Minibinder variants against the mouse BAHD1 BAH domain

The target is the BAH domain of mouse Bromo adjacent homology domain-containing 1 protein.

Target sequence: ETIRVRDTVLLKSGPRKTSTPYVAKISALWENPESGELMMSLLWYYRPEHLQGGRSPSMHEPLQNEVFASRHQDQNSVACIEEKCYVLTFAEYCRFCAMAKRRGEGLPSRKTALVPPSADYSTPPHRTVPEDTDPELVFLCRHVYDFRHGRILKNP

Starting minibinder: QYFTSLQQVLDFALKVLDAEAVEELFEEAKAAGPKTNKGLKEFMVKFMEKELGIKLKAEVPDDN

A model of the two together, with the target as the first chain:
């Protein structure tokens, strides 16, 4: 599938199939002019178990499949991508769950984006999640993690 | 109906609300802006009580 800036992806974290992949958002793409290798800049999402120990009240109640946005940038080869994934806001996550519920019950599918259209814009492609997407590829992000100070910022 | 965590409330809401009601819950939650697990839990409980016409308990009632 096509990979674009602003897509979120799973990255291989180890040699084993059972290794939990890292989650990241692509912030830039380019071709290395000498090697021809496709490269990307990433913003990491932190999983709850990877947050630094600290006194943060919101850390004690992470939701299932919750990840935390960060300003932690890195560069990596595009070859490290395992699969495209989706990091959703709370509302988008609820809509995905509702769509999955309808599909599981044999109800008519919706072919609209997870974010309702507004008068000002159509839903961007990176916010569109196919209704048959494996729920393991769908993550919830509500907060930003400040990795330099080891704390969660409640206001994204 | 007794809830101690946001995850329990979310799981219940997804079971009892249809997809349109879930979308409405989101729009109202986004507009109201609760930022904590407690605040969002309370908001969702109130929404479901209104939507379904029932009473729910977010925590053990104080009978004093």
């Amino acid at each position: 599938e096509t990979i674009r800036v602003r897509d979120t992806v799973l990255l291989k974290s180890g040699p084993r199939k059972t290794s939990t992949p890292y989650v990241a958002k692509i912030s830039a793409l380019w071709e290395n002019p000498e090697s021809g290798e496709l490269m990307m800049s990433l913003l990491w999402y932190y999983r709850p178990e990877h947050l630094q120990g600290g006194r943060s009240p919101s850390m004690h109640e992470p939701l299932q499949n919750e990840v935390f946005a960060s300003r932690h940038q890195d560069q990596n080869s595009v070859a490290c991508i395992e699969e495209k994934c989706y990091v959703l806001t709370f509302a988008e996550y609820c809509r995905f769950c509702a769509m999955a519920k309808r599909r599981g019950e044999g109800l008519p599918s919706r072919k609209t984006a997870l974010v309702p259209p507004s008068a000002d814009y159509s839903t961007p492609p990176h916010r569109t999640v196919p209704e048959d997407t494996d729920p393991e590829l769908v993550f919830l992000c509500r907060h930003v993690y400040d990795f330099r100070h080891g704390r969660i910022l409640k206001n994204p | 109906q007794y809830f101690t965590s946001l995850q329990q409330v979310l799981d219940f809401a997804l079971k009892v609300l249809d997809a349109e009601a879930v979308e409405e819950l989101f729009e109202e939650a986004k507009a109201a802006g609760p930022k904590t697990n407690k605040g969002l839990k309370e908001f969702m409980v109130k929404f479901m009580e209104k939507e379904l016409g029932i009473k729910l308990k977010a925590e053990v009632p104080d009978d004093n």

All structures and outcomes here come from computational predictions of the interface, not from measurements.

The first trial makes Asp18→Ser in a loop of the starting binder, whose placement on the target is too uncertain to assign contacts. The variant performs about the same in silico and is not kept. Its placement is also unresolved, leaving no interface to interpret.

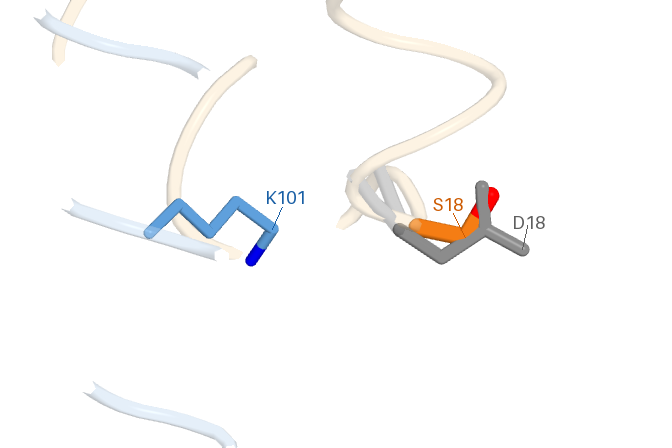
Asp18→Ser near target Lys101, with the old binder overlaid on the new pose, the old side chain gray, the new one orange and target residues blue. Throughout, dashed lines are the polar contacts of just the one model drawn; some don't hold up in repeat predictions, and the text doesn't count them.

Phe26→Leu changes helix 2 of the starting design, where the phenylalanine likewise has no reliable contacts. The mutation is predicted to boost binding greatly, and this variant becomes the current lead. The binder now takes a defined position, with Leu26 against Phe90, Ala91, Cys94 and Arg95 of a target helix. Leucine plausibly suits this largely nonpolar patch, though the contacts do not explain why the starting design fails to settle.

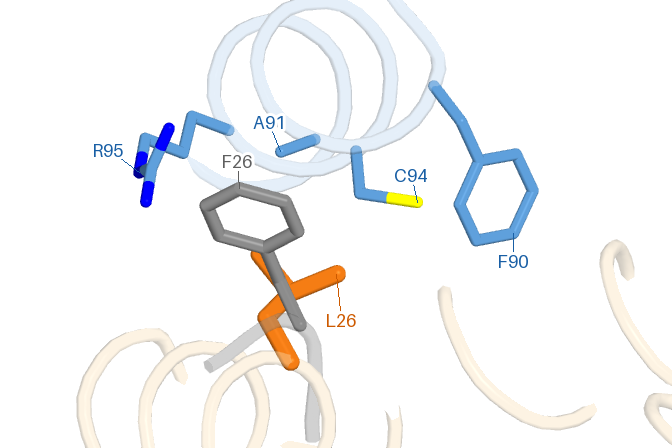
Phe26→Leu with target Phe90, Ala91, Cys94 and Arg95.

Leu26→Tyr puts a larger, hydroxyl-bearing ring in place of the leucine on that patch. It underperforms the current lead in silico. Tyr26 reaches target Ala91 and Arg95 but not Phe90 or Cys94, and as the binder shifts, its Leu14 also leaves Cys94. The hydroxyl may be hard to accommodate on a nonpolar surface.

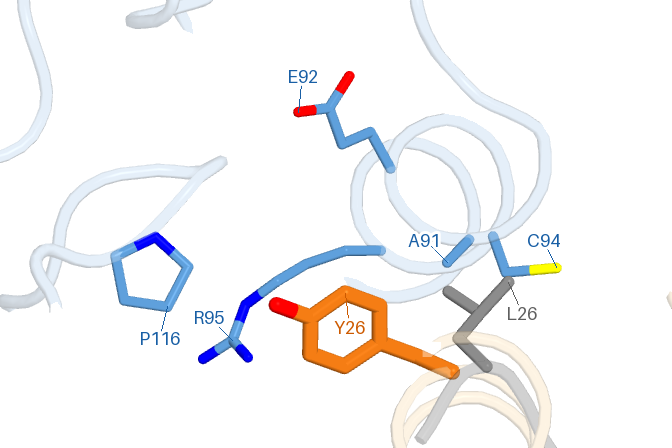
Leu26→Tyr, overlaid on the new pose, with target Ala91, Glu92, Cys94 and Arg95.

In binder helix 1, Gln7→Met replaces a residue that lies against target Leu63 and Gln64 and hydrogen-bonds to the Gln64 backbone. Predicted binding is little changed, so glutamine stays. In a shifted pose, Met7 contacts target Leu63 and Tyr93, and this nonpolar packing may make up for the lost hydrogen bond.

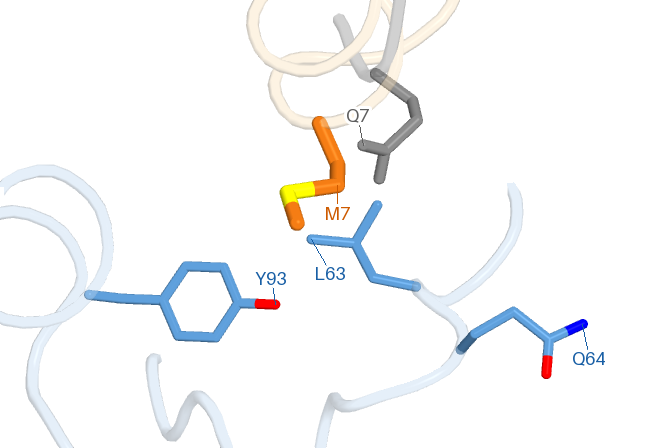
Gln7→Met with target Leu63, Gln64 and Tyr93.

Ala29→Met lengthens a helix 2 side chain that has no consistent contact with the target. The variant outperforms the current lead in silico and replaces it. Met29 reaches target Phe90, probably because its long, flexible chain can cover aromatic surface that is out of range for alanine.

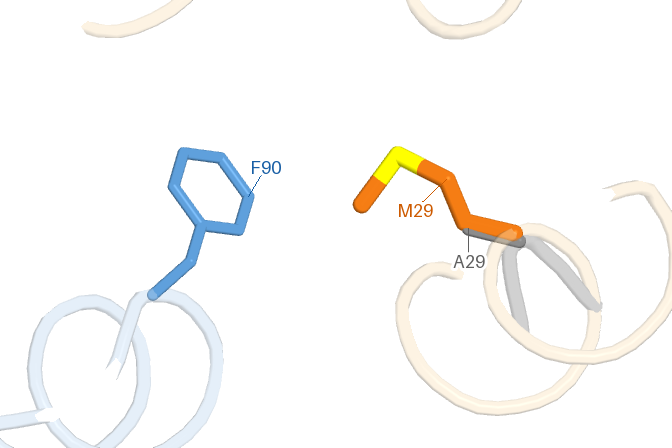
Ala29→Met beside target Phe90.

With Met29 in place, Leu26→Phe restores the starting residue at a site where leucine now touches target Ala91, Cys94 and Arg95. This is predicted to boost binding and is carried forward. The pose shifts, and Phe26 rests on target Cys94 and Ala98. The backbones of binder Leu6 and Ala19 gain hydrogen bonds to target Glu61 and Glu105, respectively, while binder Glu23 loses its salt bridge to target Arg95.

The small side chains beneath the ring probably leave it room to pack. Since this design differs from the start only by Met29, the preference at position 26 depends on context: the predictions favor leucine alongside Ala29 and phenylalanine alongside Met29.

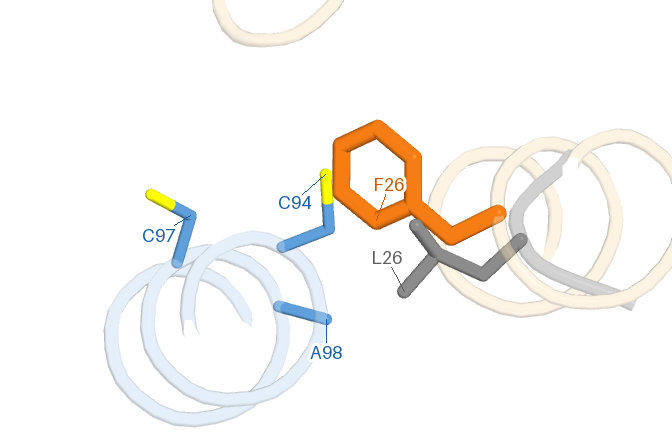
Leu26→Phe, overlaid on the new pose, with target Cys94, Cys97 and Ala98.

Gln7→Thr shortens the binder side chain that contacts target Leu63 and bonds to the Gln64 backbone. In silico it underperforms the current lead by a wide margin. Thr7 touches and hydrogen-bonds to target His60 and Gln64, but the binder moves, and neither position 6 nor 7 remains on target Leu63. Given that methionine is tolerated in an earlier lead, reach may matter more here than polarity.

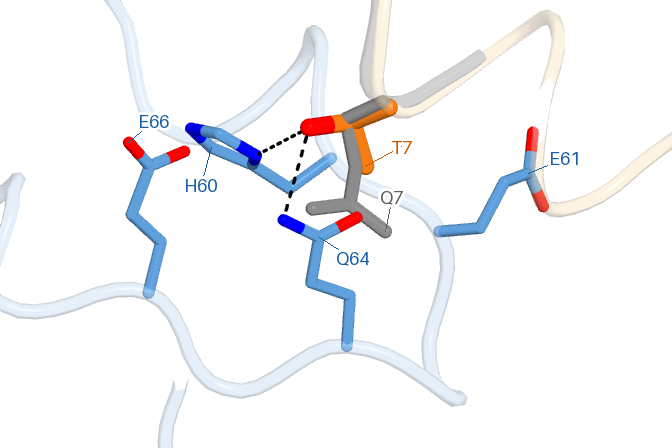
Gln7→Thr, overlaid on the new pose, with target His60, Glu61, Gln64 and Glu66.

The next trial, Ser5→Glu, alters a binder loop residue that only grazes target Glu61. The mutation is predicted to diminish binding. Glu5 lies against Glu61, and binder Gln7 loses its packing against target Gln64. Repulsion between the neighboring carboxylates is a likely contributor.

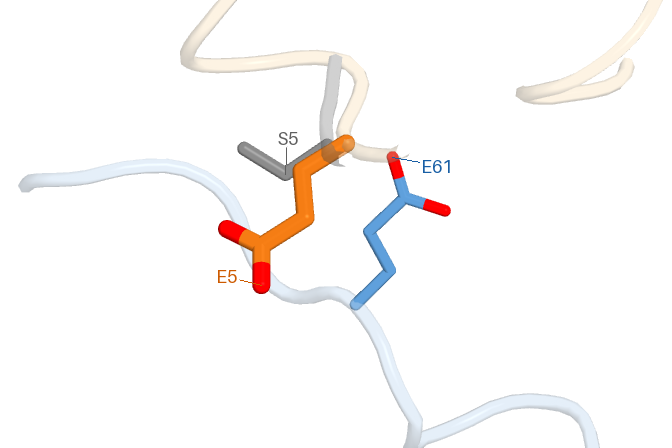
Ser5→Glu beside target Glu61.

In binder helix 3, Asn37→His replaces an amide that hydrogen-bonds to target Arg142 and to both the backbone and side chain of target Glu61. This variant underperforms in silico. His37 keeps the Arg142 bond and touches target His60, but its bonds to Glu61 are gone, as are the links from binder Leu6 and Lys41 to that residue. The ring probably cannot reproduce the geometry of the compact amide.

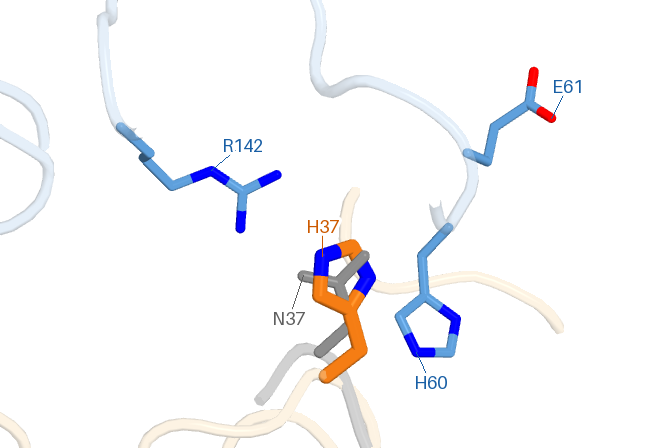
Asn37→His with target His60, Glu61 and Arg142.

Glu23→Trp exchanges a helix 2 residue that forms salt bridges with target Arg102 and Arg110 for a large aromatic one. The computed result is about level with the current lead, which stays. Trp23 spreads across target Arg95, Ala98, Met99 and Arg110, while binder Glu20 picks up a salt bridge to Arg102. Together these may offset the lost charge pairs.

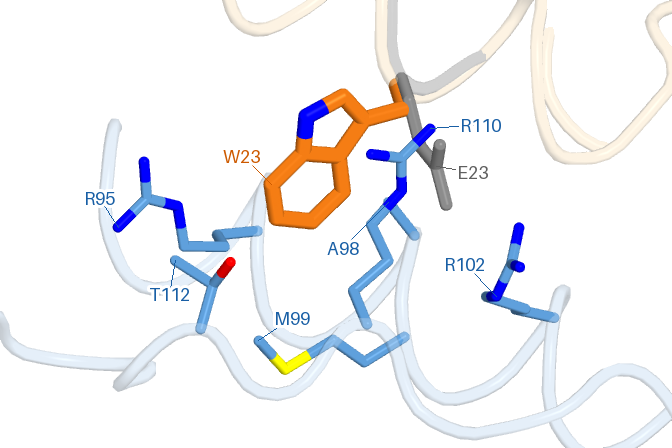
Glu23→Trp with target Arg95, Ala98, Met99, Arg102 and Arg110.

Ser5→Trp adds bulk where the binder's serine lightly brushes target Glu61. It underperforms the current lead in silico. Trp5 presses against Glu61, which loses a hydrogen bond from binder Asn37 and its salt bridge with binder Lys41, and Gln7 again loses packing on target Gln64. The indole may disturb this polar cluster while offering little in return.

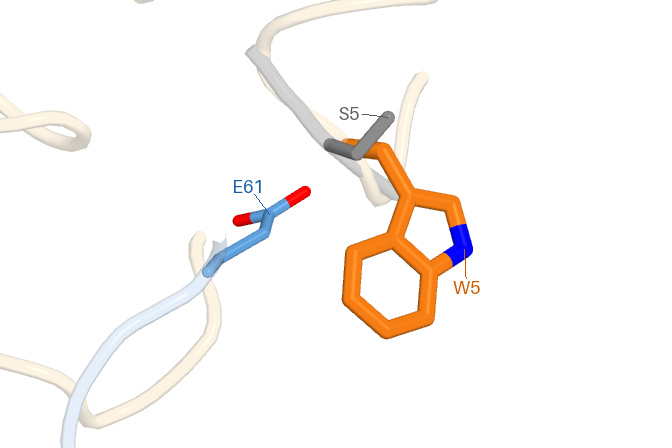
Ser5→Trp beside target Glu61.

Ser5→Arg places a positive charge at the same spot by target Glu61. Predicted binding hardly moves, and serine is retained. Arg5 forms a salt bridge with Glu61, but binder Leu6 and Asn37 each lose a hydrogen bond to it. The new pairing seems only to substitute for existing interactions.

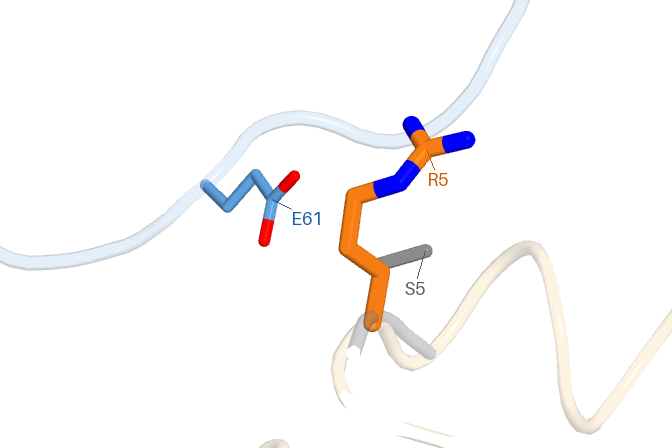
Ser5→Arg beside target Glu61.

Leu6→Met changes a helix 1 residue whose side chain rests on target Leu63 and whose backbone bonds to target Glu61. The swap is predicted to diminish binding. Met6 keeps both contacts and also leans on Glu61, which loses a hydrogen bond from binder Asn37 and the salt bridge from binder Lys41. The longer chain may be crowding those polar partners.

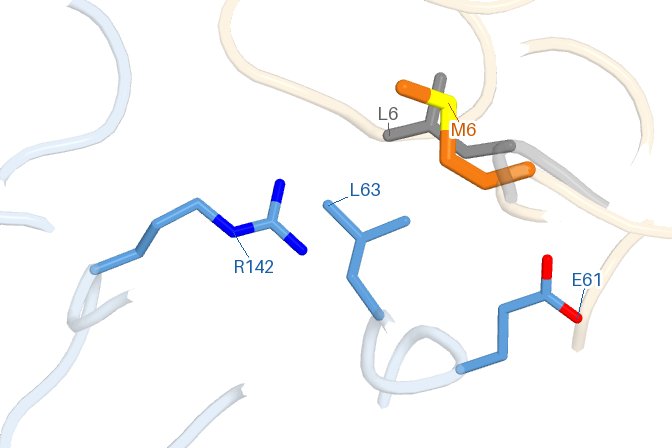
Leu6→Met with target Glu61, Leu63 and Arg142.

Lys30→Glu reverses the charge of a helix 2 residue that touches target Ala91 and sits close to the positive target Arg95. The variant slightly outperforms the current lead in silico and takes its place. Glu30 holds the Ala91 contact and turns a likely repulsion into a salt bridge with Arg95. Binder Glu27 loses its own bridge to that arginine, which may be why the gain is small.

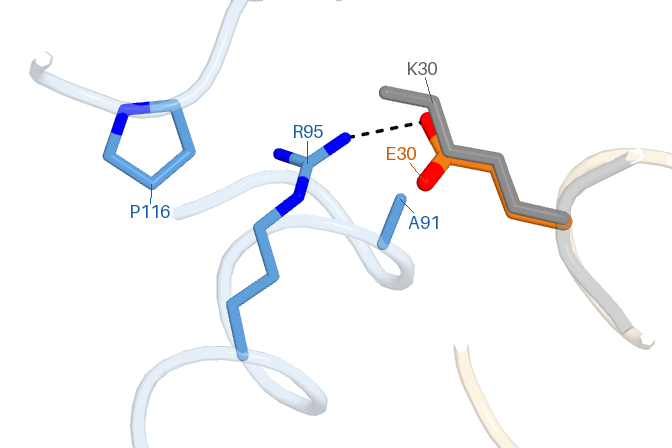
Lys30→Glu with target Ala91, Arg95 and Pro116.

In helix 3, Leu40→Gln introduces a polar group where the binder meets target Phe90. The two designs perform alike in silico, so leucine remains. Gln40 still lies against Phe90, suggesting that this contact does not require a wholly nonpolar side chain.

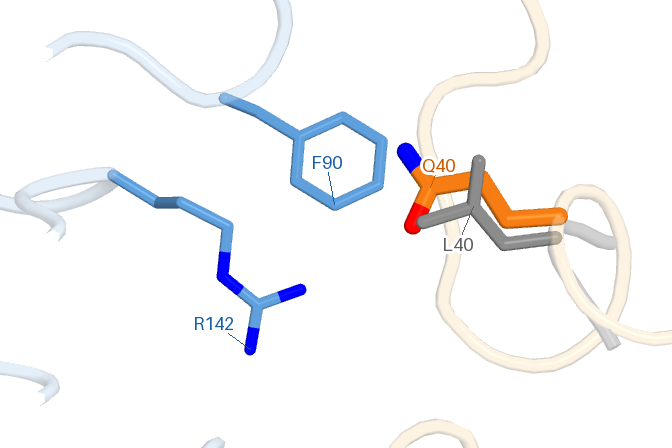
Leu40→Gln with target Phe90 and Arg142.

Leu6→Asp puts a short acid in place of the binder leucine that contacts target Leu63 and Glu61. It is predicted to diminish binding sharply. Asp6 instead touches target Phe90 and pairs with target Arg142. In the shifted pose, binder Gln7 loses its bond to the target Gln64 backbone, and binder Met29 and Glu30 leave target Phe90 and Ala91. The new salt bridge apparently cannot repay these losses across the interface.

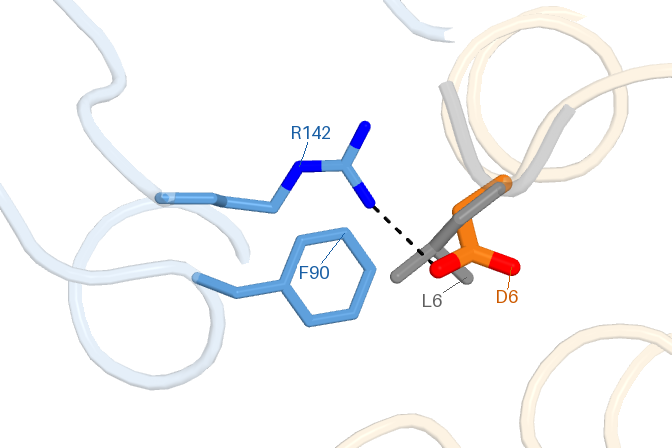
Leu6→Asp, overlaid on the new pose, with target Phe90 and Arg142.

Glu23→Asp shortens the binder acid that pairs with target Arg102 and Arg110 and lies along the latter. It slightly underperforms the current lead in silico. Both salt bridges survive, but the packing on Arg110 is lost, along with the bond from the binder Ala19 backbone to target Glu105. Together with the tryptophan result, this suggests that surface contact matters here as well as charge.

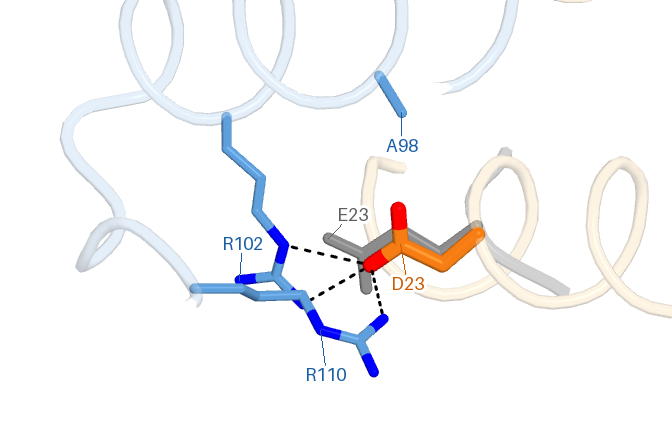
Glu23→Asp with target Ala98, Arg102 and Arg110.

Ala19→Val enlarges a helix 2 residue that sits against target Lys101 and Arg102 and bonds through its backbone to target Glu105. Predicted binding is essentially unchanged, and alanine stays. Val19 adds contact with target Leu107 but gives up the Glu105 bond, plausibly an even trade.

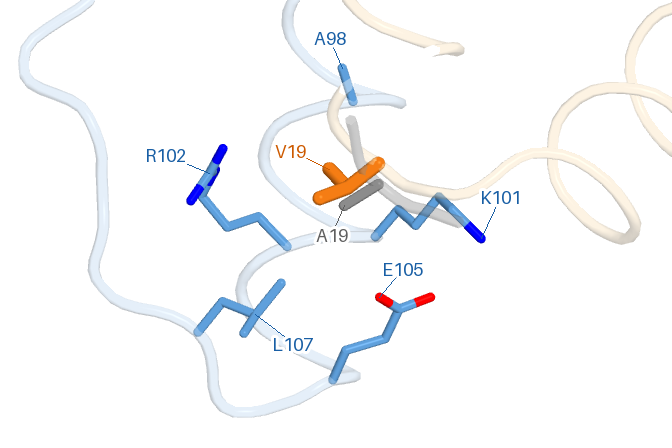
Ala19→Val with target Lys101, Arg102, Glu105 and Leu107.

The best design overall carries Ala29→Met and Lys30→Glu, with position 26 back at phenylalanine. It far outperforms the start in silico and has a confidently predicted interface.

Final minibinder: QYFTSLQQVLDFALKVLDAEAVEELFEEMEAAGPKTNKGLKEFMVKFMEKELGIKLKAEVPDDN

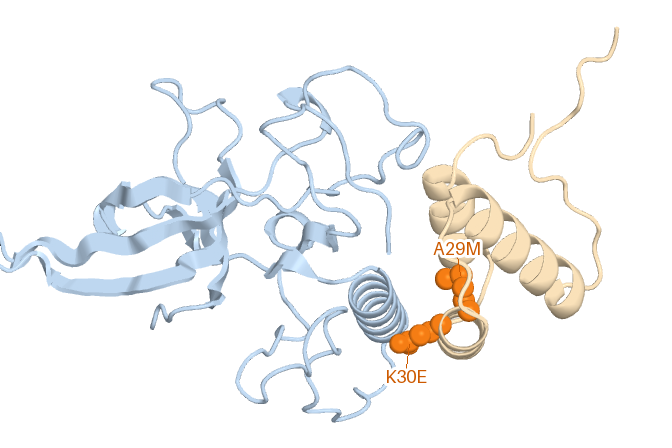
The final complex, with the target pale blue, the binder pale orange and the side chains that differ from the start, Met29 and Glu30, as orange spheres.

Along the target helix, the predictions favor nonpolar packing flanked by acidic residues. Binder Met29 supplies the reach to target Phe90, and with it present, Phe26 suits target Cys94 and Ala98. Binder Glu23 and Glu30 complement target Arg102, Arg110 and Arg95. Binder Leu14 and Val22 also pack along this helix but are not varied, while positions 19, 23 and 40 tolerate valine, tryptophan and glutamine, respectively, without gain.

At the target loop around Glu61 and Leu63, the predictions favor leucine at binder position 6, a long side chain such as glutamine at 7, and asparagine at 37, with Lys41 paired to Glu61. They argue against glutamate or tryptophan at 5, methionine or especially aspartate at 6, threonine at 7 and histidine at 37, and, in the one background tried, tyrosine at 26. Across the interface, a new contact tends to bring little predicted benefit when it displaces one already there.